User: A phenylalanine lies amid the hydrophobic patch of our target, a bacterial four-helix bundle protein. How does the starting minibinder meet it?

Target: MNNEVGMVKRDLPERTFEFARRVVKLCQVLDQTPGVSRTMANQLLRSGTSIGANVEEGQAGQSRADFVSKLSIACKEARETHYWLRLLSASEIVPEPRLAELLDEANQLIAILTAITKNTRKNSEK

Starting binder: ELSPFEKFFKEQIEYFKELLKEASSPAGKDALETILNFFERQLARQEEQEEEDEEEEKKKKKKQ

Structure prediction before any mutation:
Amino acid sequence: MNNEVGMVKRDLPERTFEFARRVVKLCQVLDQTPGVSRTMANQLLRSGTSIGANVEEGQAGQSRADFVSKLSIACKEARETHYWLRLLSASEIVPEPRLAELLDEANQLIAILTAITKNTRKNSEK
Amino acid sequence: ELSPFEKFFKEQIEYFKELLKEASSPAGKDALETILNFFERQLARQEEQEEEDEEEEKKKKKKQ
Repeated sequence: MNNEVGMVKRDLPERTFEFARRVVKLCQVLDQTPGVSRTMANQLLRSGTSIGANVEEGQAGQSRADFVSKLSIACKEARETHYWLRLLSASEIVPEPRLAELLDEANQLIAILTAITKNTRKNSEK
Repeated sequence: ELSPFEKFFKEQIEYFKELLKEASSPAGKDALETILNFFERQLARQEEQEEEDEEEEKKKKKKQ
């Protein structure tokens, strides 16, 4: 409702879930066109929805190793998703302005997940 | 006493709080706050889970 205790910040699972919802909407549009468009939509859908799924698996993990493993997979999926979005734009299947917000968010998710996994690997070497 | 898992989350929180103090771009601050929120909630979940495990263990002792 309001943010009387300060700023209401999105948590990573909520952020990745919203990203996945937007990927689903894009894939629904792409699925209307058979052939390359639909085929690429299937790839984008899998990778784009797997980011949040792996974040939530990491959240449920009972060990540091499980947490790092799942977040590393989420990072890999975020990088793959960014690749498919770039390819859709470069192939002129989706105009770049329609993808701008998704591309930006995918980049931010990559940065977030990279920072999480890179730092957790550094500490495990102690 | 903190478990290794809880200690891990506390170390991540402290590290990213230091980075947030030095962040200058709005996108960078947003990313670091997202990371902090995530780790702080993970720590809280671990503390809550340990309390539930302790209560469950007490119930098992009362049963037998």

Reply: That residue is the target's Phe67, and the binder's two helices surround it with Phe8, Phe9, Phe38 and Phe39. Polar contacts, such as those to the target's Arg15, Gln59 and Asn119, line the rim. All structures and outcomes here are computed predictions, untested by experiment. Substitutions are always in the binder, and the residues they contact belong to the target.

User: The first step is p.Asn37Gln+p.Phe38Met, in the second helix. Asn37 grazes Arg10 and Asp11, while Phe38 nestles among Leu12, Pro13, Val55, Phe67 and Leu71. Could this cost the binder some grip?

Reply: Yes, the predicted grip loosens. Gln37 leans on Asp11, but Met38 retains only Leu12 and Phe67. Methionine probably fills the pocket less well than a ring, though neither substitution is tested alone.

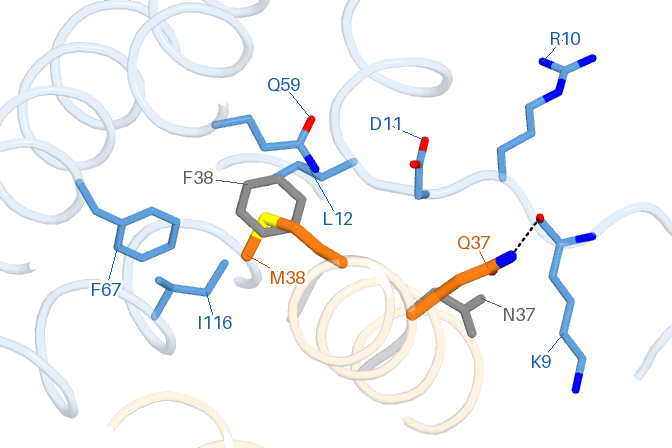
The p.Asn37Gln+p.Phe38Met variant near Asp11, Leu12 and Phe67, with old side chains gray, new ones orange and target residues blue. Each close-up shows one of several predicted models, with close polar atoms joined by dashes; the discussion ignores those that don't recur across predictions.

User: Tyr15, in the first helix, rests against Asn119. In the model, does p.Tyr15Phe tighten or loosen the complex?

Reply: Neither; the modelled complex holds about as well. Phe15 keeps that contact, so the hydroxyl seems dispensable.

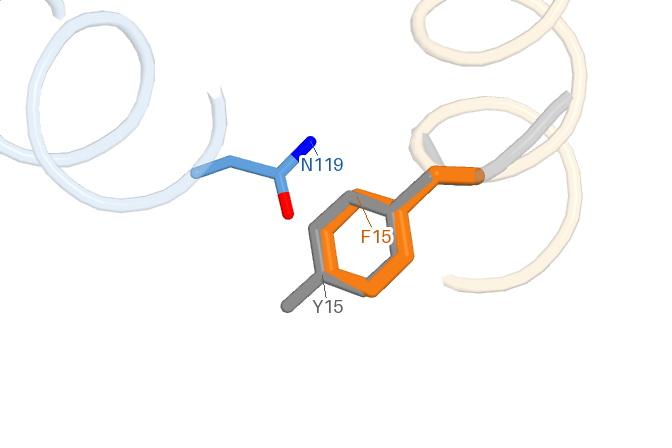
The p.Tyr15Phe substitution beside the target's Asn119.

User: Leu19, further along that helix, has no lasting target contact. Identify the predicted impact of p.Leu19Glu.

Reply: Predicted binding strength is essentially unaffected. Glu19 also stays clear of the target, which may explain why its charge is tolerated.

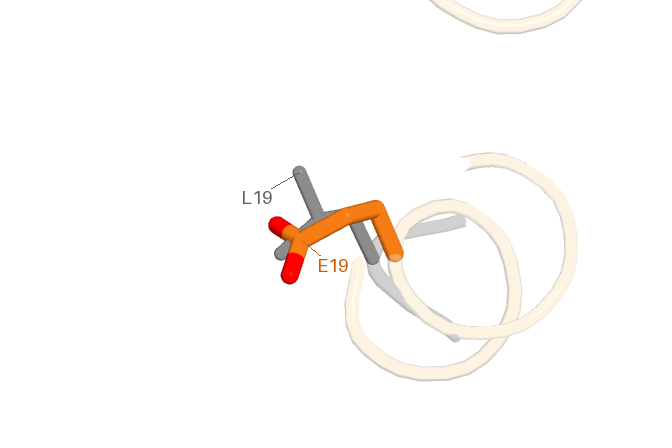
The p.Leu19Glu substitution, with no target residue close enough to draw.

User: Phe8 touches Arg64, Phe67 and Thr120. Thr34 touches Leu12 and Ile112 and hydrogen-bonds to Arg15, and Phe38 fills its pocket. Is p.Phe8Trp+p.Thr34Trp+p.Phe38Arg predicted to be stronger or weaker than the running best?

Reply: Far weaker, and the model cannot place it reliably. Burying arginine in a hydrophobic pocket is probably costly, and Trp34 may be too bulky, but the effects cannot be separated.

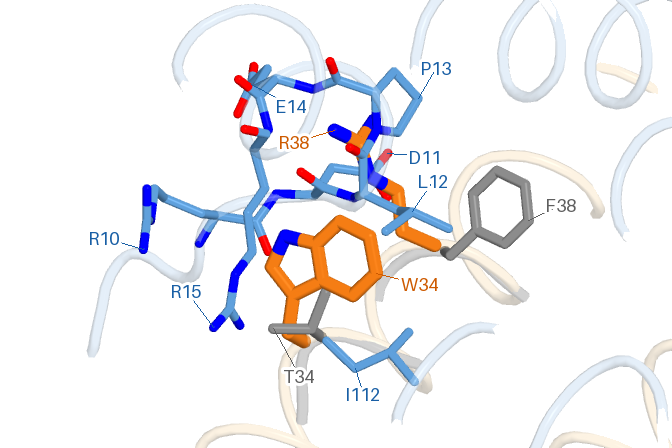
The p.Thr34Trp and p.Phe38Arg substitutions laid onto the earlier pose, near the target's Leu12, Pro13, Arg15 and Ile112.

User: Ile35 lies against Ile112 and Ile116, and Phe8 and Asn37 sit as before. In which direction does p.Phe8Trp+p.Ile35Val+p.Asn37Asp push predicted binding?

Reply: Upward, making this the running best. Trp8 keeps the old contacts and adds Val68, Val35 holds both isoleucines, and Asp37 meets Arg10, albeit near the like-charged Asp11. The binder's Asp30 and Ala27 backbone also gain hydrogen bonds to Gln108. The larger ring plausibly helps, but credit belongs to the set.

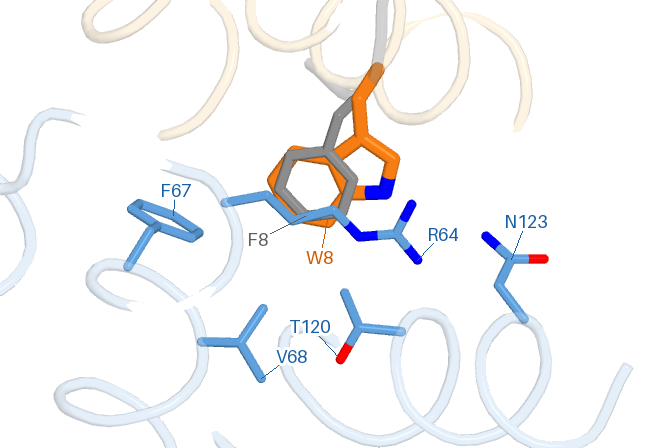
The p.Phe8Trp substitution among the target's Arg64, Phe67, Val68 and Thr120.

User: With Trp8 covering that patch and Ala27 bonded to Gln108, could p.Trp8Leu+p.Ala27Thr cost some grip?

Reply: Yes, the predicted grip loosens sharply. Leu8 loses Phe67 and Val68, Thr27 touches Gln108 without the hydrogen bond, and the binder's Phe38 slips from Pro13 and Val55. Leucine may be too small, although Thr27 could share the blame.

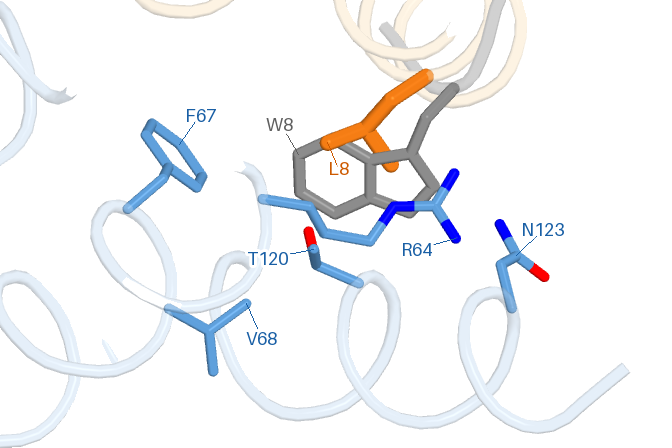
The p.Trp8Leu substitution near the target's Arg64, Phe67, Val68 and Thr120.

User: Phe16, in the first helix, lies over Ala115. Does p.Phe16Ile tighten or loosen the modelled complex?

Reply: It loosens it. Ile16 leaves Ala115 and only brushes Asn119, while the hydrogen bonds from the binder's Gln12 to Asn119 and Ala27 to Gln108 disappear. A shorter, branched side chain apparently lacks the ring's reach.

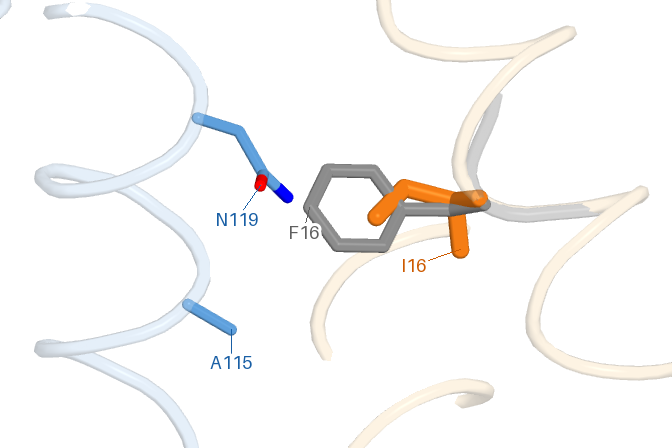
The p.Phe16Ile substitution by the target's Ala115 and Asn119.

User: Trp8 and Phe9 both contact Phe67. Identify the predicted impact of p.Trp8His+p.Phe9Trp.

Reply: Predicted binding strength falls steeply, and no dependable arrangement emerges. Histidine offers less hydrophobic surface, and Trp9 might crowd its neighbours; either could be responsible.

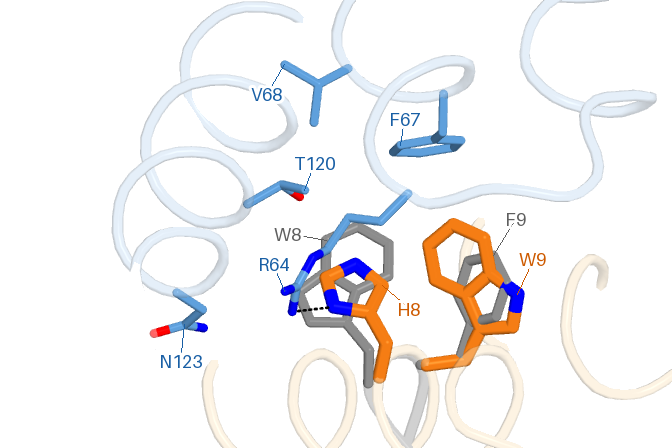
The p.Trp8His+p.Phe9Trp variant near the target's Arg64, Phe67 and Val68.

User: In the second helix, Asp30 forms a salt bridge with Arg15 and bonds to Gln108. Phe39 touches Phe67 and Ile116, and Arg41 pairs with Asp11. Is p.Asp30Leu+p.Phe39Ile+p.Arg41Lys predicted to be stronger or weaker than the running best?

Reply: Neither; it is predicted to bind about equally, so it is not kept. Leu30 finds Lys9, Ile39 has no lasting partner and Lys41 scarcely reaches Asp11. The contacts don't explain why these losses cost so little.

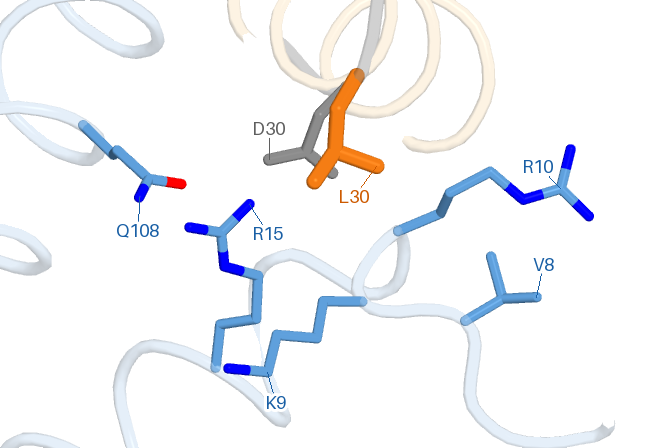
The p.Asp30Leu substitution near the target's Lys9, Arg15 and Gln108.

User: From those same Asp30 and Phe39 contacts, which way does p.Asp30Ser+p.Phe39Asn push predicted binding?

Reply: Steeply downward. Ser30 only skims Lys9 and Arg15, and Asn39 hardly meets Ile116. Since the previous step tolerates losing the same contacts, the trouble may be small polar side chains, especially at hydrophobic position 39.

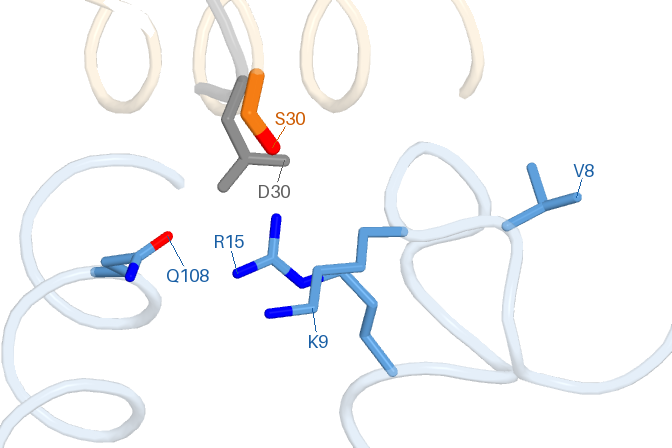
The p.Asp30Ser substitution near the target's Lys9, Arg15 and Gln108.

User: Gln42 touches Phe67 and hydrogen-bonds to the side chain and backbone of Gln59. Could p.Gln42Leu cost some grip?

Reply: Yes, the predicted grip loosens. Leu42 touches both residues, but its side chain cannot hydrogen-bond, and the distant bonds to Gln108 vanish too. Gln59 seems to prefer a polar partner.

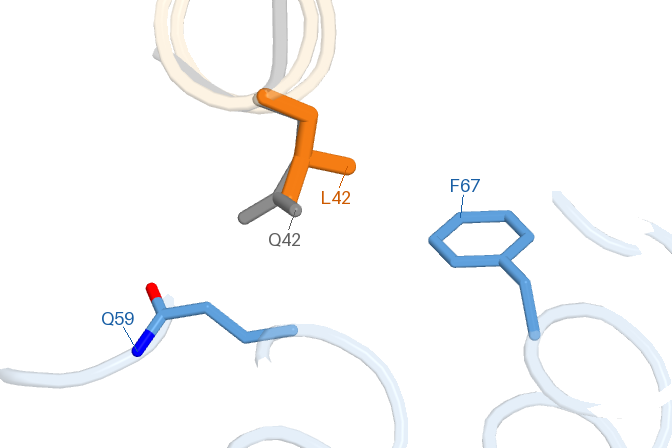
The p.Gln42Leu substitution beside the target's Gln59 and Phe67.

User: Asp37 rests on Arg10, and Phe39 on Phe67 and Ile116. Does p.Asp37Ser+p.Phe39Leu tighten or loosen the modelled complex?

Reply: It loosens it. Ser37 and Leu39 make only glancing contact, with Asp11 and Phe67 respectively. The bonds to Gln108 go, although the binder's Arg41 gains a salt bridge with Glu14. Losing Arg10 may matter, since an earlier variant does without the ring at 39.

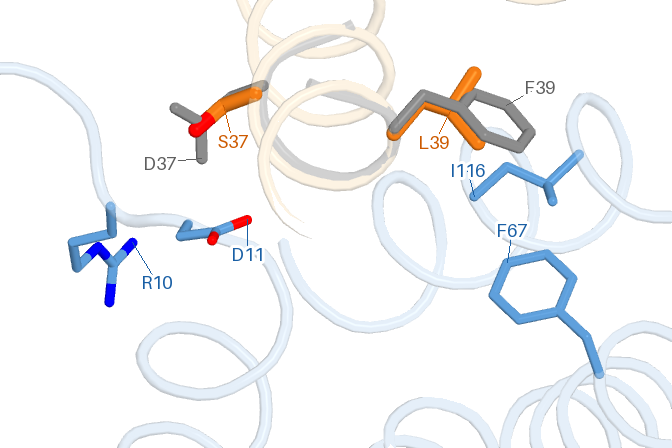
The p.Asp37Ser+p.Phe39Leu variant near the target's Arg10, Asp11, Phe67 and Ile116.

User: Ala27, early in the second helix, bonds to Gln108 through its backbone alone. Identify the predicted impact of p.Ala27Arg.

Reply: Predicted binding strength increases, and this becomes the running best. Arg27 keeps the backbone bond, adds a side-chain bond to Gln108 and forms a salt bridge with Asp104. Its length and positive charge appear to suit this acidic edge.

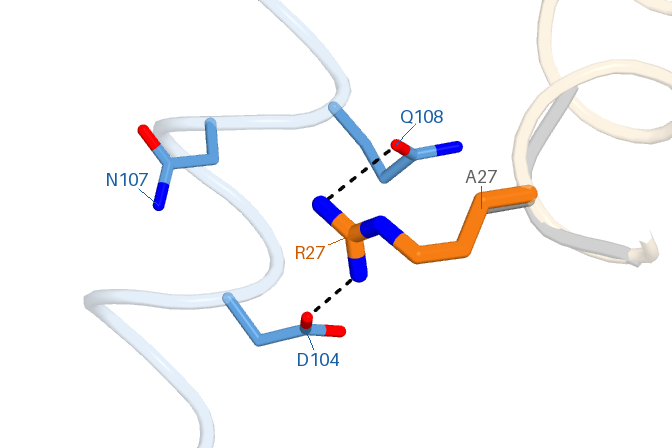
The p.Ala27Arg substitution with the target's Asp104, Asn107 and Gln108.

User: Phe5, in the first helix, touches Gln62, Ser63, Arg64 and Phe67. Gln42 now lies against Gln59 and Phe67 without hydrogen bonds. Is p.Phe5Leu+p.Gln42Ser predicted to be stronger or weaker than the running best?

Reply: Stronger, so both substitutions carry forward. Leu5 gives up only Phe67, Ser42 hydrogen-bonds to Gln59, and the binder's Phe16 gains Asn119. That fits a polar preference at 42, though Leu5 may contribute too.

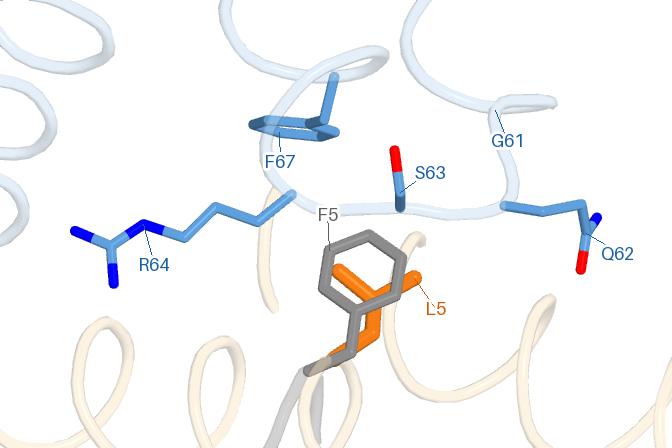
The p.Phe5Leu substitution along the target's Gln62, Ser63 and Arg64, near Phe67.

User: Val35 sits against Ile112 and Ile116. In which direction does p.Val35Glu push predicted binding?

Reply: Downward. Glu35 keeps both and adds Ala115, but hydrogen bonds from the binder's Gln12 and Arg27 are lost. A carboxylate probably pays for shedding water against this greasy surface, despite the extra contact.

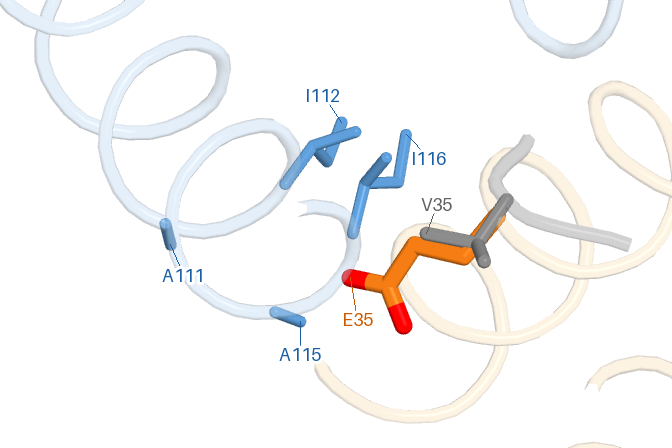
The p.Val35Glu substitution facing the target's Ile112, Ala115 and Ile116.

User: Gln49, late in the second helix, just grazes Gln62. Could p.Gln49Tyr cost some grip?

Reply: No, the predicted grip stays much as before. Tyr49 settles against Gln62, but such peripheral contact seems to add little.

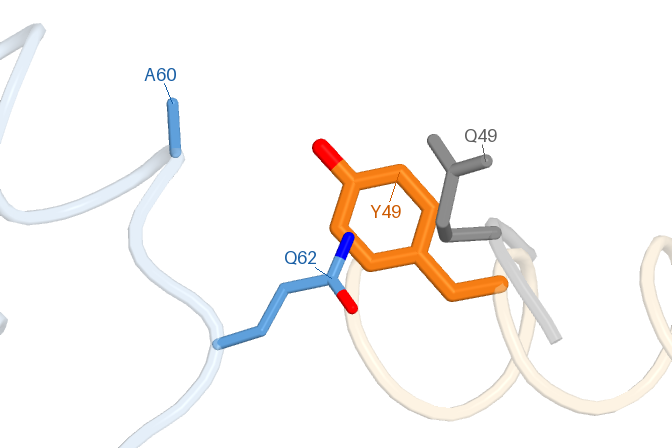
The p.Gln49Tyr substitution near the target's Ala60 and Gln62.

User: Tyr15 touches Asn119. Phe38 occupies its pocket, now including Gln59 and Ile116, and Phe39 meets Phe67 and Ile116. Does p.Tyr15Met+p.Phe38Tyr+p.Phe39Lys tighten or loosen the modelled complex?

Reply: It loosens it greatly, leaving the binder's placement uncertain. A hydroxyl and a charge in the hydrophobic centre are the likely causes, though none of these substitutions is isolated.

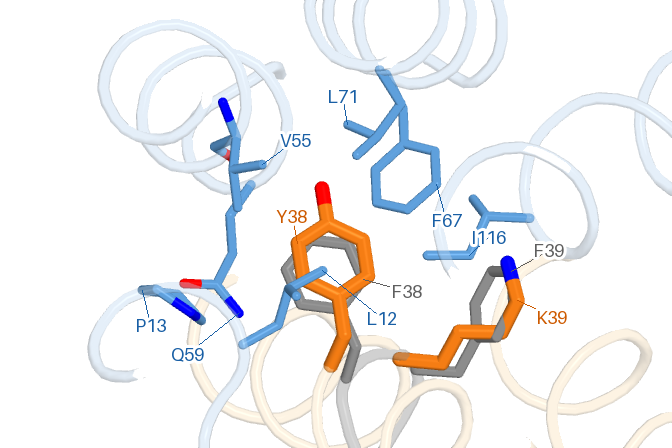
The p.Phe38Tyr and p.Phe39Lys substitutions laid onto the earlier pose, near the target's Val55, Phe67, Leu71 and Ile116.

User: Tyr15 still touches Asn119, and Arg41 pairs with Asp11. Identify the predicted impact of p.Tyr15Arg+p.Arg41Lys.

Reply: Predicted binding strength hardly changes, and the running best stands. Lys41 keeps the salt bridge, while the binder's new Arg15 only brushes Ala115 and Lys118. Its Gln12 and Phe16 lose Asn119, yet these rim positions seem forgiving.

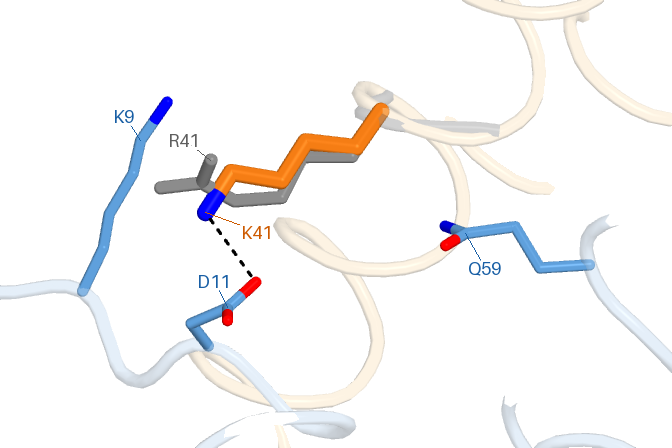
The p.Arg41Lys substitution near the target's Lys9, Asp11 and Gln59.

User: Which design is best overall, and what does this target want?

Reply: The best carries p.Phe5Leu+p.Phe8Trp+p.Ala27Arg+p.Ile35Val+p.Asn37Asp+p.Gln42Ser. It is predicted to bind far better than the start, with a confidently modelled interface.

Final binder: ELSPLEKWFKEQIEYFKELLKEASSPRGKDALETVLDFFERSLARQEEQEEEDEEEEKKKKKKQ

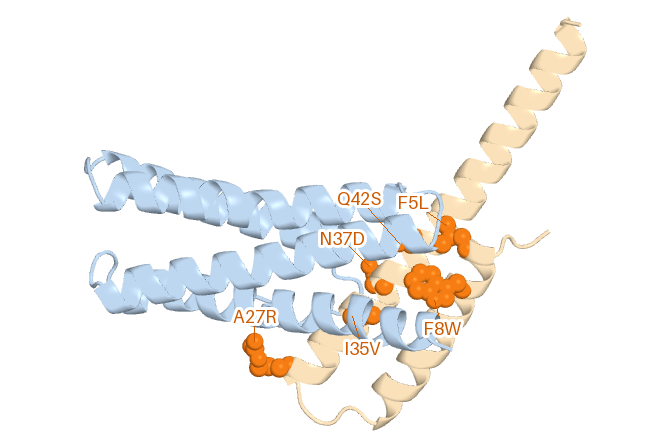
The final complex, with the target pale blue, the binder pale orange and side chains that differ from the start as orange spheres.

The predictions favor a hydrophobic centre around the target's Phe67 and Ile116. On the binder, that means a large aromatic at 8, phenylalanine in the pocket at 38, phenylalanines retained at 9 and 16, and nonpolar side chains at 35 and 39. Much of this rests on combined substitutions, so individual roles remain inferences.

At the rim, they favor arginine at 27 for the target's Asp104 and Gln108, and a hydrogen-bonding side chain at 42 for its Gln59. Binder positions 15, 19 and 49 tolerate the changes tried, and lysine can stand in at 41. They disfavor shrinking the rings at 8, 16 or 38, and placing charged or polar groups at 35, 38 or 39.